The binder, a nanobody, covers a patch of a bacterial LSM domain-containing protein where strands bearing aromatic side chains meet loops rich in acidic ones, with a helix at the edge.

Target sequence: MPSSQEIAAMIPRLGRGARINLKLVDGGEVLGTLYGLFDDQVFFEEEEIGPIDLDRIEDLLVRVHSEQPGDPAA

Starting nanobody: QVQLQESGGGLVQPGGSLRLSCAASGSTSRIKTEGWYRQAPGKQRELVAAIASSGSTLYADSVKGRFTISRDNAKNTVYLQMNSLKPEDTAVYYCTAVLYGSSPYYWGQGTQVTVSS

Computed backbone of the complex, before any changes:
């Protein structure tokens, strides 16, 4: 699990427009299009997604543009 | 709980200026970030500017150098000074606030800005 510091360092490298999934410390998930990090909050392009405090984020996953990770497993 | 009330919208000619105000009331000490969004007809609502309680500011690229966000803490009021207005700035402008602890956005009712000759 990345630390909050490691997550904060990822945001500038991913850049605006990246599709990300945030796993929250309370077990919730937020999927959205990254706008950026401002004053320790992650902002999304989608207005209906409120900004998420950095210390509420347990993990950040990048959604790649591939359509195939869901190959049917045996 | 926070209530936001915008004012200052109107009709202005291209190249003109307007100043929007957003008065906050309620639990204003819990506000972490305040800002302005705008929505033009047929378009998605977009971030225009934000100001954090720390004093840090953020601007959309389309308004950098023309718009200035500021805060008067004594009045619990955030301002958006809009200079060099263009027709593409025509939109409903919404004041917003976010509290500490990953709150949802709080929204004002919106104020219309129309830039037209």
């Amino acid at each position: 699990m990345p630390s909050s510091q490691e997550i904060a360092a990822m945001i500038p490298r991913l850049g605006r427009g990246a599709r990300i999934n945030l796993k929250l410390v309370d077990g919730g998930e937020v999927l959205g299009t990254l706008y950026g990090l401002f004053d320790d909050q992650v902002f999304f392009e989608e207005e209906e997604i409120g900004p998420i405090d950095l210390d509420r984020i347990e993990d950040l996953l990048v959604r790649v543009h591939s359509e195939q990770p869901g190959d049917p497993a045996a | 709980q926070v209530q936001l009330q915008e004012s200052g919208g109107g009709l202005v000619q291209p190249g003109g200026s307007l100043r929007l105000s957003c008065a906050a009331s309620g639990s204003t000490s819990r506000i972490k970030t305040e800002g302005w969004y705008r929505q033009a007809p047929g378009k998605q609502r977009e971030l225009v500017a934000a100001i954090a309680s720390s004093g840090s500011t953020l601007y959309a690229d389309s308004v950098k150098g023309r718009f200035t966000i500021s805060r008067d803490n004594a009045k619990n009021t955030v301002y958006l000074q809009m200079n060099s207005l263009k027709p593409e700035d025509t939109a409903v402008y919404y004041c917003t606030a976010v509290l500490y602890g990953s709150s949802p956005y709080y929204w004002g009712q919106g104020t219309q800005v129309t830039v037209s000759s």

Residues are numbered sequentially along each chain, not by an antibody scheme. All structures and changes in binding here come from computation, not measurement. Each variant is built on and compared with the parent, the best design so far, and every mutation is in the nanobody.

At the outset, CDR1 and CDR2 face the target's F38, D39 and Q41, while CDR3 lies along its G50, P51 and D53. The framework reaches target Y35 and E47.

## Variant 1

What happens if the starting design takes S54N+T57R+Y105G?

Prediction: The trio is expected to hurt. In the parent, S54 of CDR2 hydrogen-bonds to target D39, T57 grazes target F38, and Y105 of CDR3 rests on target G50 and P51. Glycine has no side chain to replace that ring, a plausible cost, but the variant cannot be placed reliably and no mutation can be singled out.

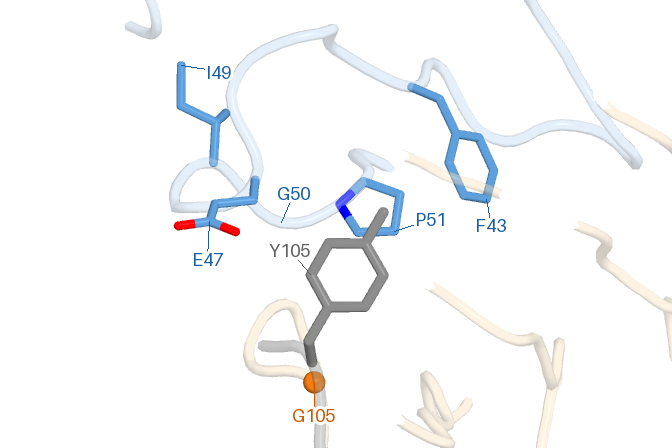
Y105G is overlaid on the parent's pose near target F43, G50 and P51, with the old side chain gray, the new residue orange and the target blue. These views use one predicted model apiece and draw its polar contacts as dashes; the text goes by what most predictions agree on, which may be fewer bonds.

## Variant 2

How does K32Y+V98K fare?

Prediction: The calculation disfavors it. K32 in CDR1 normally forms a salt bridge with target D39, and V98 in CDR3 sits against target P51. The pair removes a charge beside an acid and adds one beside a nonpolar ring. Either could matter, though no dependable pose shows how.

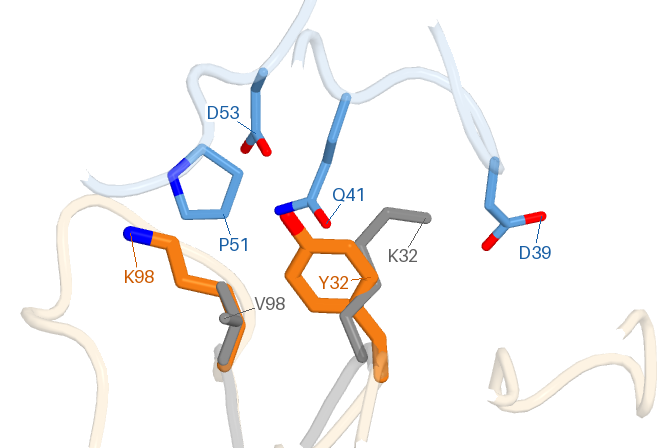
K32Y+V98K is overlaid on the parent's pose beside target D39, Q41, P51 and D53.

## Variant 3

What comes of K32R+P104F+Y105N?

Prediction: This variant is superior by the score and becomes the parent. R32 keeps lysine's contacts with target D39 and Q41 and adds a salt bridge to target D53, plausibly because its broad guanidinium group can span the acids. In CDR3, N105 trades the ring's packing for a hydrogen bond to the backbone of target E47, while position 104 has no lasting contact before or after.

Elsewhere, the binder's Y37, A50 and S56 gain contacts with target E47, F43 and D39, respectively. Its T33 leaves target F38, and its G101 and S102 lose hydrogen bonds to target D53. The credit belongs to the set as a whole.

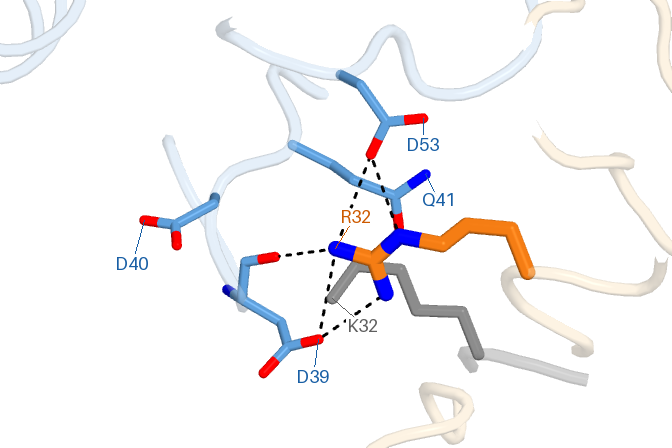
K32R is shown among target D39, D40, Q41 and D53.

## Variant 4

Where does S54A+S103F take the new parent?

Prediction: It is expected to hurt badly. Alanine lacks the hydroxyl that S54 offers target D39. In CDR3, S103 makes a backbone hydrogen bond with target G50 and nestles against target I52, where phenylalanine may be too bulky. The variant's pose is uncertain, so both explanations are tentative.

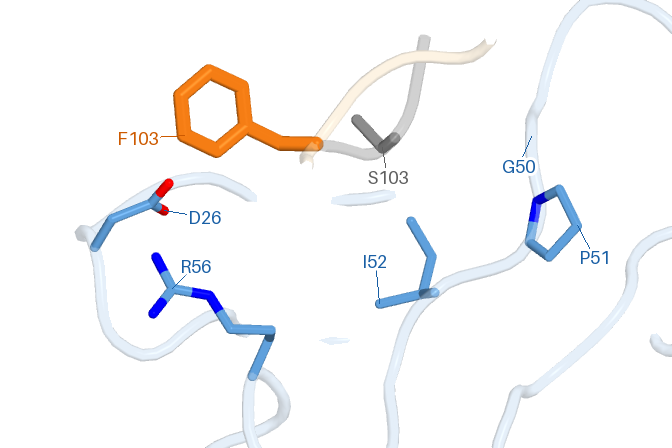
S103F is shown near target G50, P51, I52 and R56.

## Variant 5

What about R32Y+V98T?

Prediction: The pair is strongly disfavored by the calculation. Tyrosine cannot reproduce the salt bridges from R32 to target D39 and D53. Threonine keeps valine's shape but brings a hydroxyl to the contact with target P51. No trustworthy pose emerges, and the blame cannot be divided.

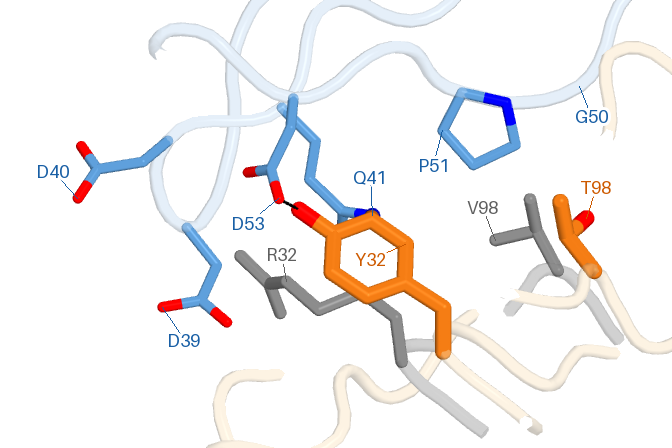
R32Y+V98T is shown with target D39, Q41, P51 and D53.

## Variant 6

What does S103P do on its own?

Prediction: It is inferior by the score. The backbone hydrogen bond to target G50 and the packing on target I52 disappear, leaving proline just brushing G50. Proline has no amide hydrogen and restricts the backbone, either of which could spoil this pairing of loops.

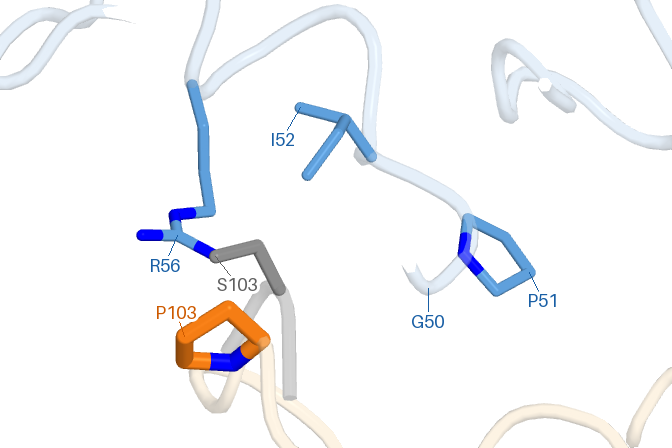
S103P is shown beside target G50, P51 and I52.

## Variant 7

And R32Y by itself?

Prediction: This single mutation is expected to hurt greatly. The model no longer settles on a pose, and this time position 32 alone is responsible. The likely reason is that a neutral ring cannot replace a flexible cation between target D39 and D53.

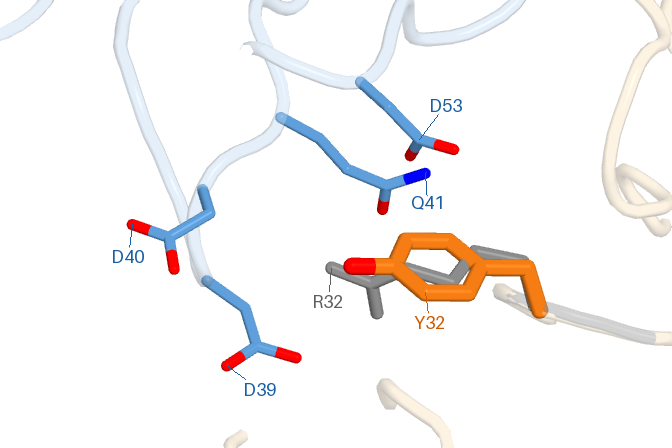
R32Y is shown among target D39, D40, Q41 and D53.

## Variant 8

How does V98M compare with the parent?

Prediction: The calculation disfavors it. Methionine is nonpolar like the valine that touches target P51, but longer and unbranched. The site may need a compact shape as well as hydrophobicity, although the variant's placement is too doubtful to confirm that.

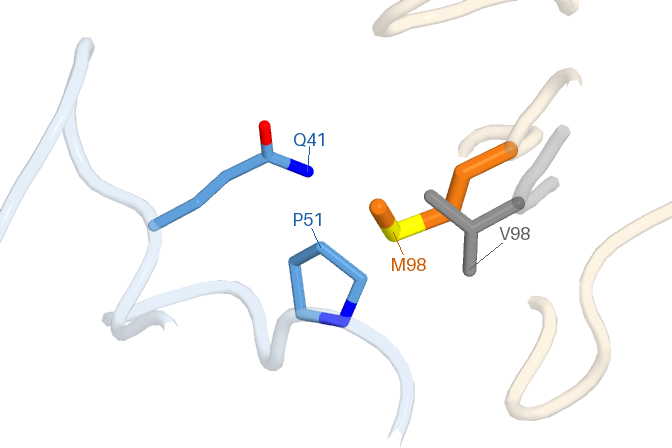
V98M is shown next to target Q41 and P51.

## Variant 9

What if the mutations are R32Y+T57Y?

Prediction: The result is far inferior by the score. Again the arginine facing target D39 and D53 is gone, and no convincing pose remains. R32Y alone already causes a large loss, so we learn little about position 57, which only skims target F38 in the parent.

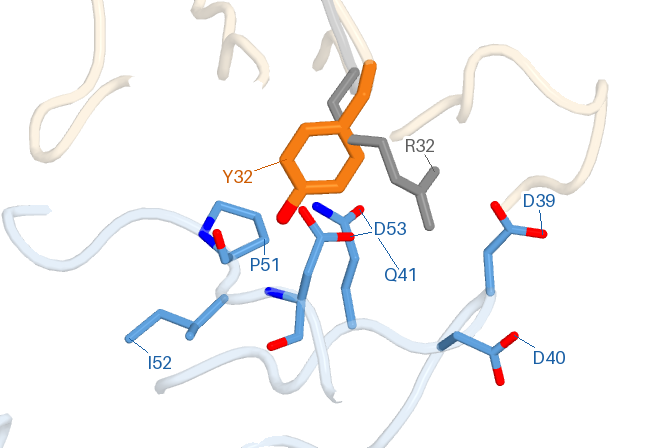
R32Y is overlaid on the parent's pose near target D39, Q41 and D53.

## Variant 10

What follows from R32K+T33I+N105Y?

Prediction: Together they are expected to hurt. K32 forms a salt bridge to target D53 but lets go of D39. Its CDR1 neighbor I33 packs against target Q41 and F43, giving up threonine's hydrogen bond to Q41. Y105 returns to target G50 and P51 in place of asparagine's bond to E47, and the binder's S56 also releases target D39. The lost polar contacts may outweigh the added packing.

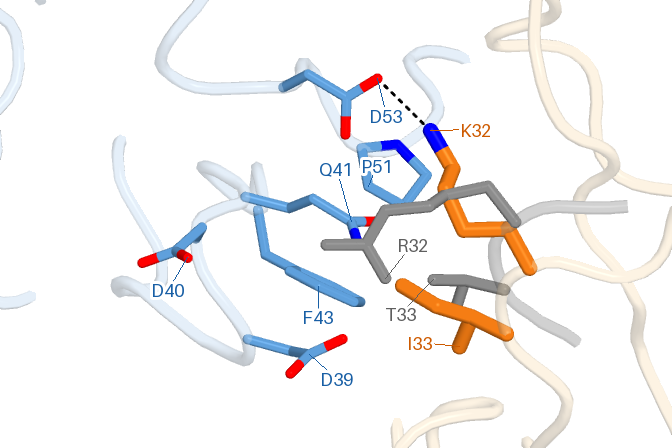
R32K+T33I is shown with target D39, Q41, F43 and D53.

## Variant 11

What is the effect of N105W?

Prediction: It is strongly favored by the calculation, and the variant becomes the parent. Asparagine's hydrogen bond to the backbone of target E47 gives way to an indole lying across target F43, G50 and P51. The broad ring probably covers this nonpolar patch more fully than tyrosine, which reached G50 and P51 but not F43. Nearby, the binder's S103 leaves target I52 and gains a hydrogen bond to target R56.

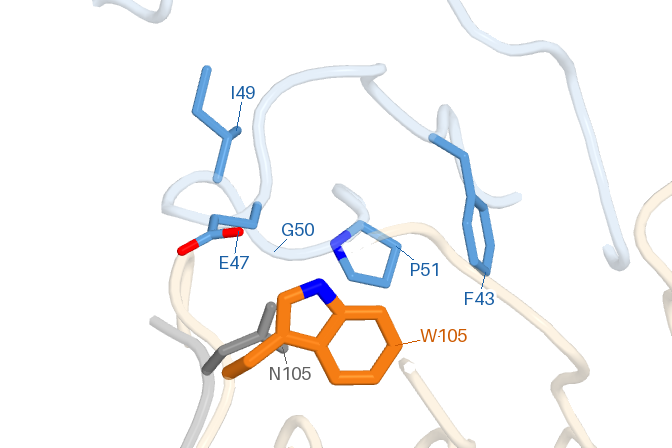
N105W is shown with target F43, E47, G50 and P51.

## Variant 12

How does this parent respond to F104N+W105M?

Prediction: The calculation disfavors the pair by a wide margin. M105 retains target G50 but loses F43 and P51, and the binder's S102 and S103 lose their hydrogen bonds to target R56. N104 makes no persistent contact, where F104 had only a glancing one with target E48 and G50. Losing the indole is the likelier cause, though it is not isolated here.

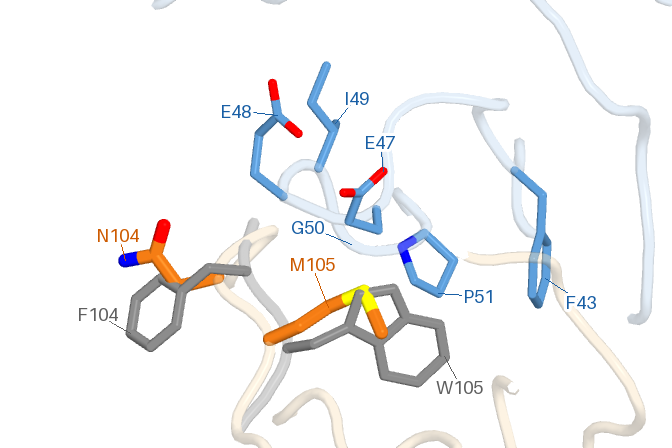
F104N+W105M is shown near target F43, E48, G50 and P51.

## Variant 13

What does S56M+T57W do in CDR2?

Prediction: It is inferior by the score. M56 still packs on target F38 and D39 but cannot keep serine's hydrogen bond to D39. W57, for all its size, hardly meets F38, and the binder's L58 slips off target F43. The extra bulk seems to buy nothing.

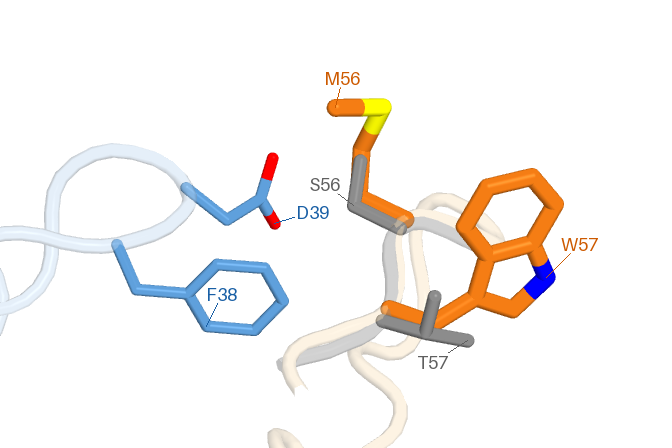
S56M+T57W is shown beside target F38 and D39.

## Variant 14

How does T33R+L58Y turn out?

Prediction: A large loss is expected. In the parent, T33 hydrogen-bonds to target Q41, and L58 of CDR2 leans on target F38 and F43. Both replacements are larger and might crowd this aromatic surface, but without a credible pose the cause stays open.

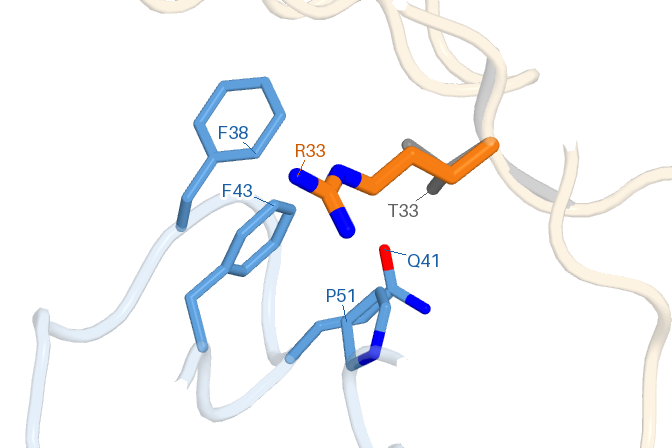
T33R is overlaid on the parent's pose near target F38, Q41 and F43.

## Variant 15

What happens with R32N+S56N?

Prediction: This variant is much inferior by the score. N32 manages a hydrogen bond to target D53 but forms no salt bridge and leaves D39 and Q41. N56 preserves serine's hydrogen bond to target D39 and its contact with F38. That points to the shorter, uncharged side chain at position 32 as the probable cost.

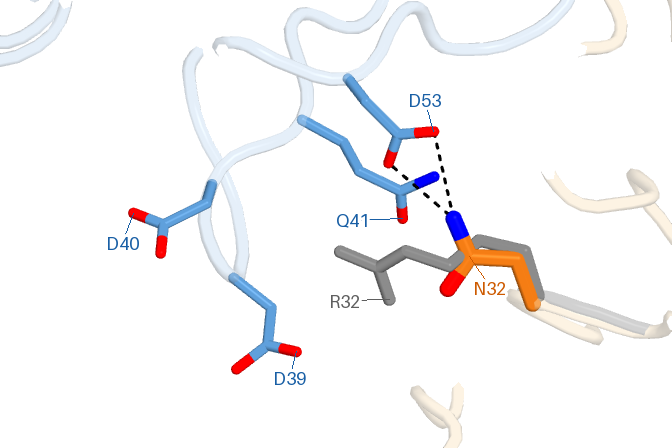
R32N is shown among target D39, D40, Q41 and D53.

## Variant 16

What should we make of S54R+G101E?

Prediction: The pair is expected to hurt. R54 replaces serine's hydrogen bond to target D39 with salt bridges to D39 and D40 and a bond to the D39 backbone. In CDR3, E101 stays at the fringe of target R56, as glycine did. These contacts do not explain the loss, a reminder that new salt bridges need not improve a design.

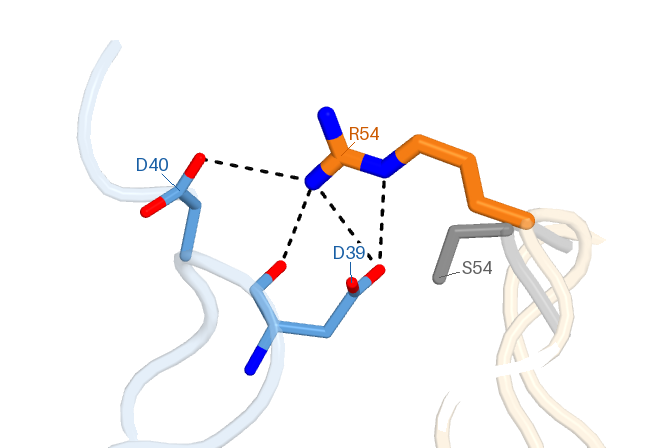
S54R is shown facing target D39 and D40.

## Variant 17

How does L58M+S102E perform?

Prediction: The calculation favors it, and it becomes the parent. M58 keeps leucine's contacts with target F38 and F43 and extends to Y35, as suits a flexible, sulfur-bearing chain among aromatic rings. E102 in CDR3 keeps serine's backbone hydrogen bond to target R56. Its charge could complement that arginine, but no salt bridge appears, and neither mutation is tested alone.

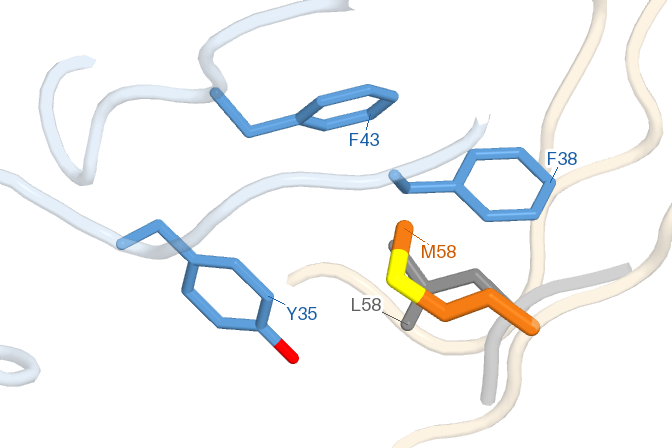
L58M is shown against target Y35, F38 and F43.

## Variant 18

What results from A52L+S54I+S56T in CDR2?

Prediction: These mutations are expected to hurt severely. The parent's A52 fits against target F38 and D39, while its S54 and S56 hydrogen-bond to D39. All the replacements are bulkier, and isoleucine has no hydroxyl. Crowding is a reasonable guess, but the variant's pose is unresolved.

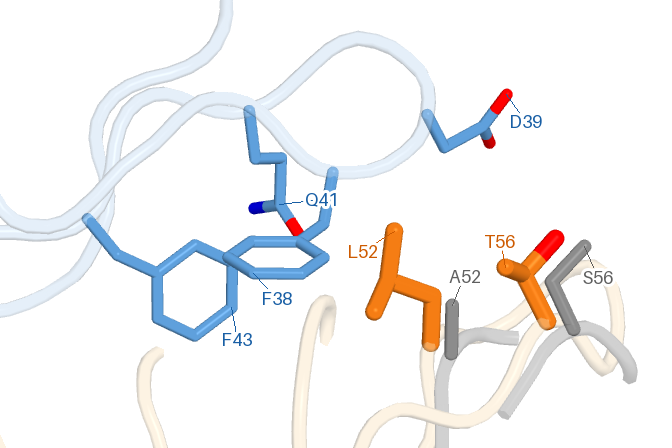
A52L+S56T is shown near target F38, D39, Q41 and F43.

## What this target wants

The best design is variant 17, which carries K32R+L58M+S102E+P104F+Y105W relative to the start. It is far superior to the start by the score, and its interface is modelled with confidence.

Final nanobody: QVQLQESGGGLVQPGGSLRLSCAASGSTSRIRTEGWYRQAPGKQRELVAAIASSGSTMYADSVKGRFTISRDNAKNTVYLQMNSLKPEDTAVYYCTAVLYGESFWYWGQGTQVTVSS

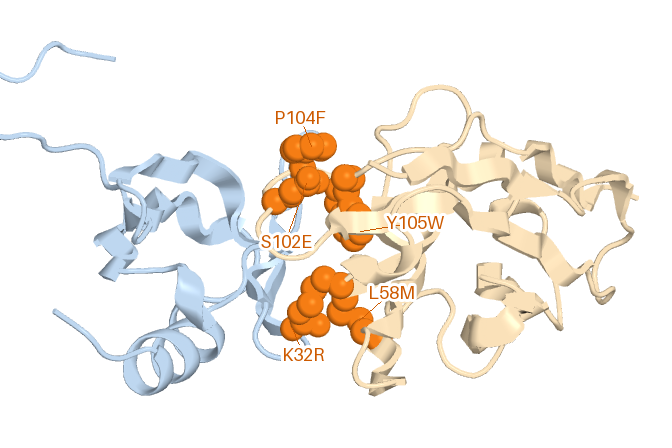
The final complex is shown with the target pale blue, the binder pale orange and the side chains that differ from the start as orange spheres.

The predictions favor arginine at binder position 32, bridging target D39 and D53, and tryptophan at 105, covering target F43, G50 and P51. Single mutations support both choices. They also favor compact valine over methionine at 98, and serine over proline at 103, where the backbone pairs with target G50.

Evidence from combined mutations is less direct. It favors keeping T33 for its hydrogen bond to target Q41, small A52 beside target F38, and the hydroxyls of S54 and S56 for target D39. Methionine at 58, among the target's aromatic rings, is favored together with E102 near target R56. In the framework, R45 and W107 meet target E47 and L47 meets target Y35 and F43, but none of these is varied.

The calculations argue against a neutral side chain at 32, giving up the indole at 105, and adding bulk to the CDR2 residues around target F38 and D39.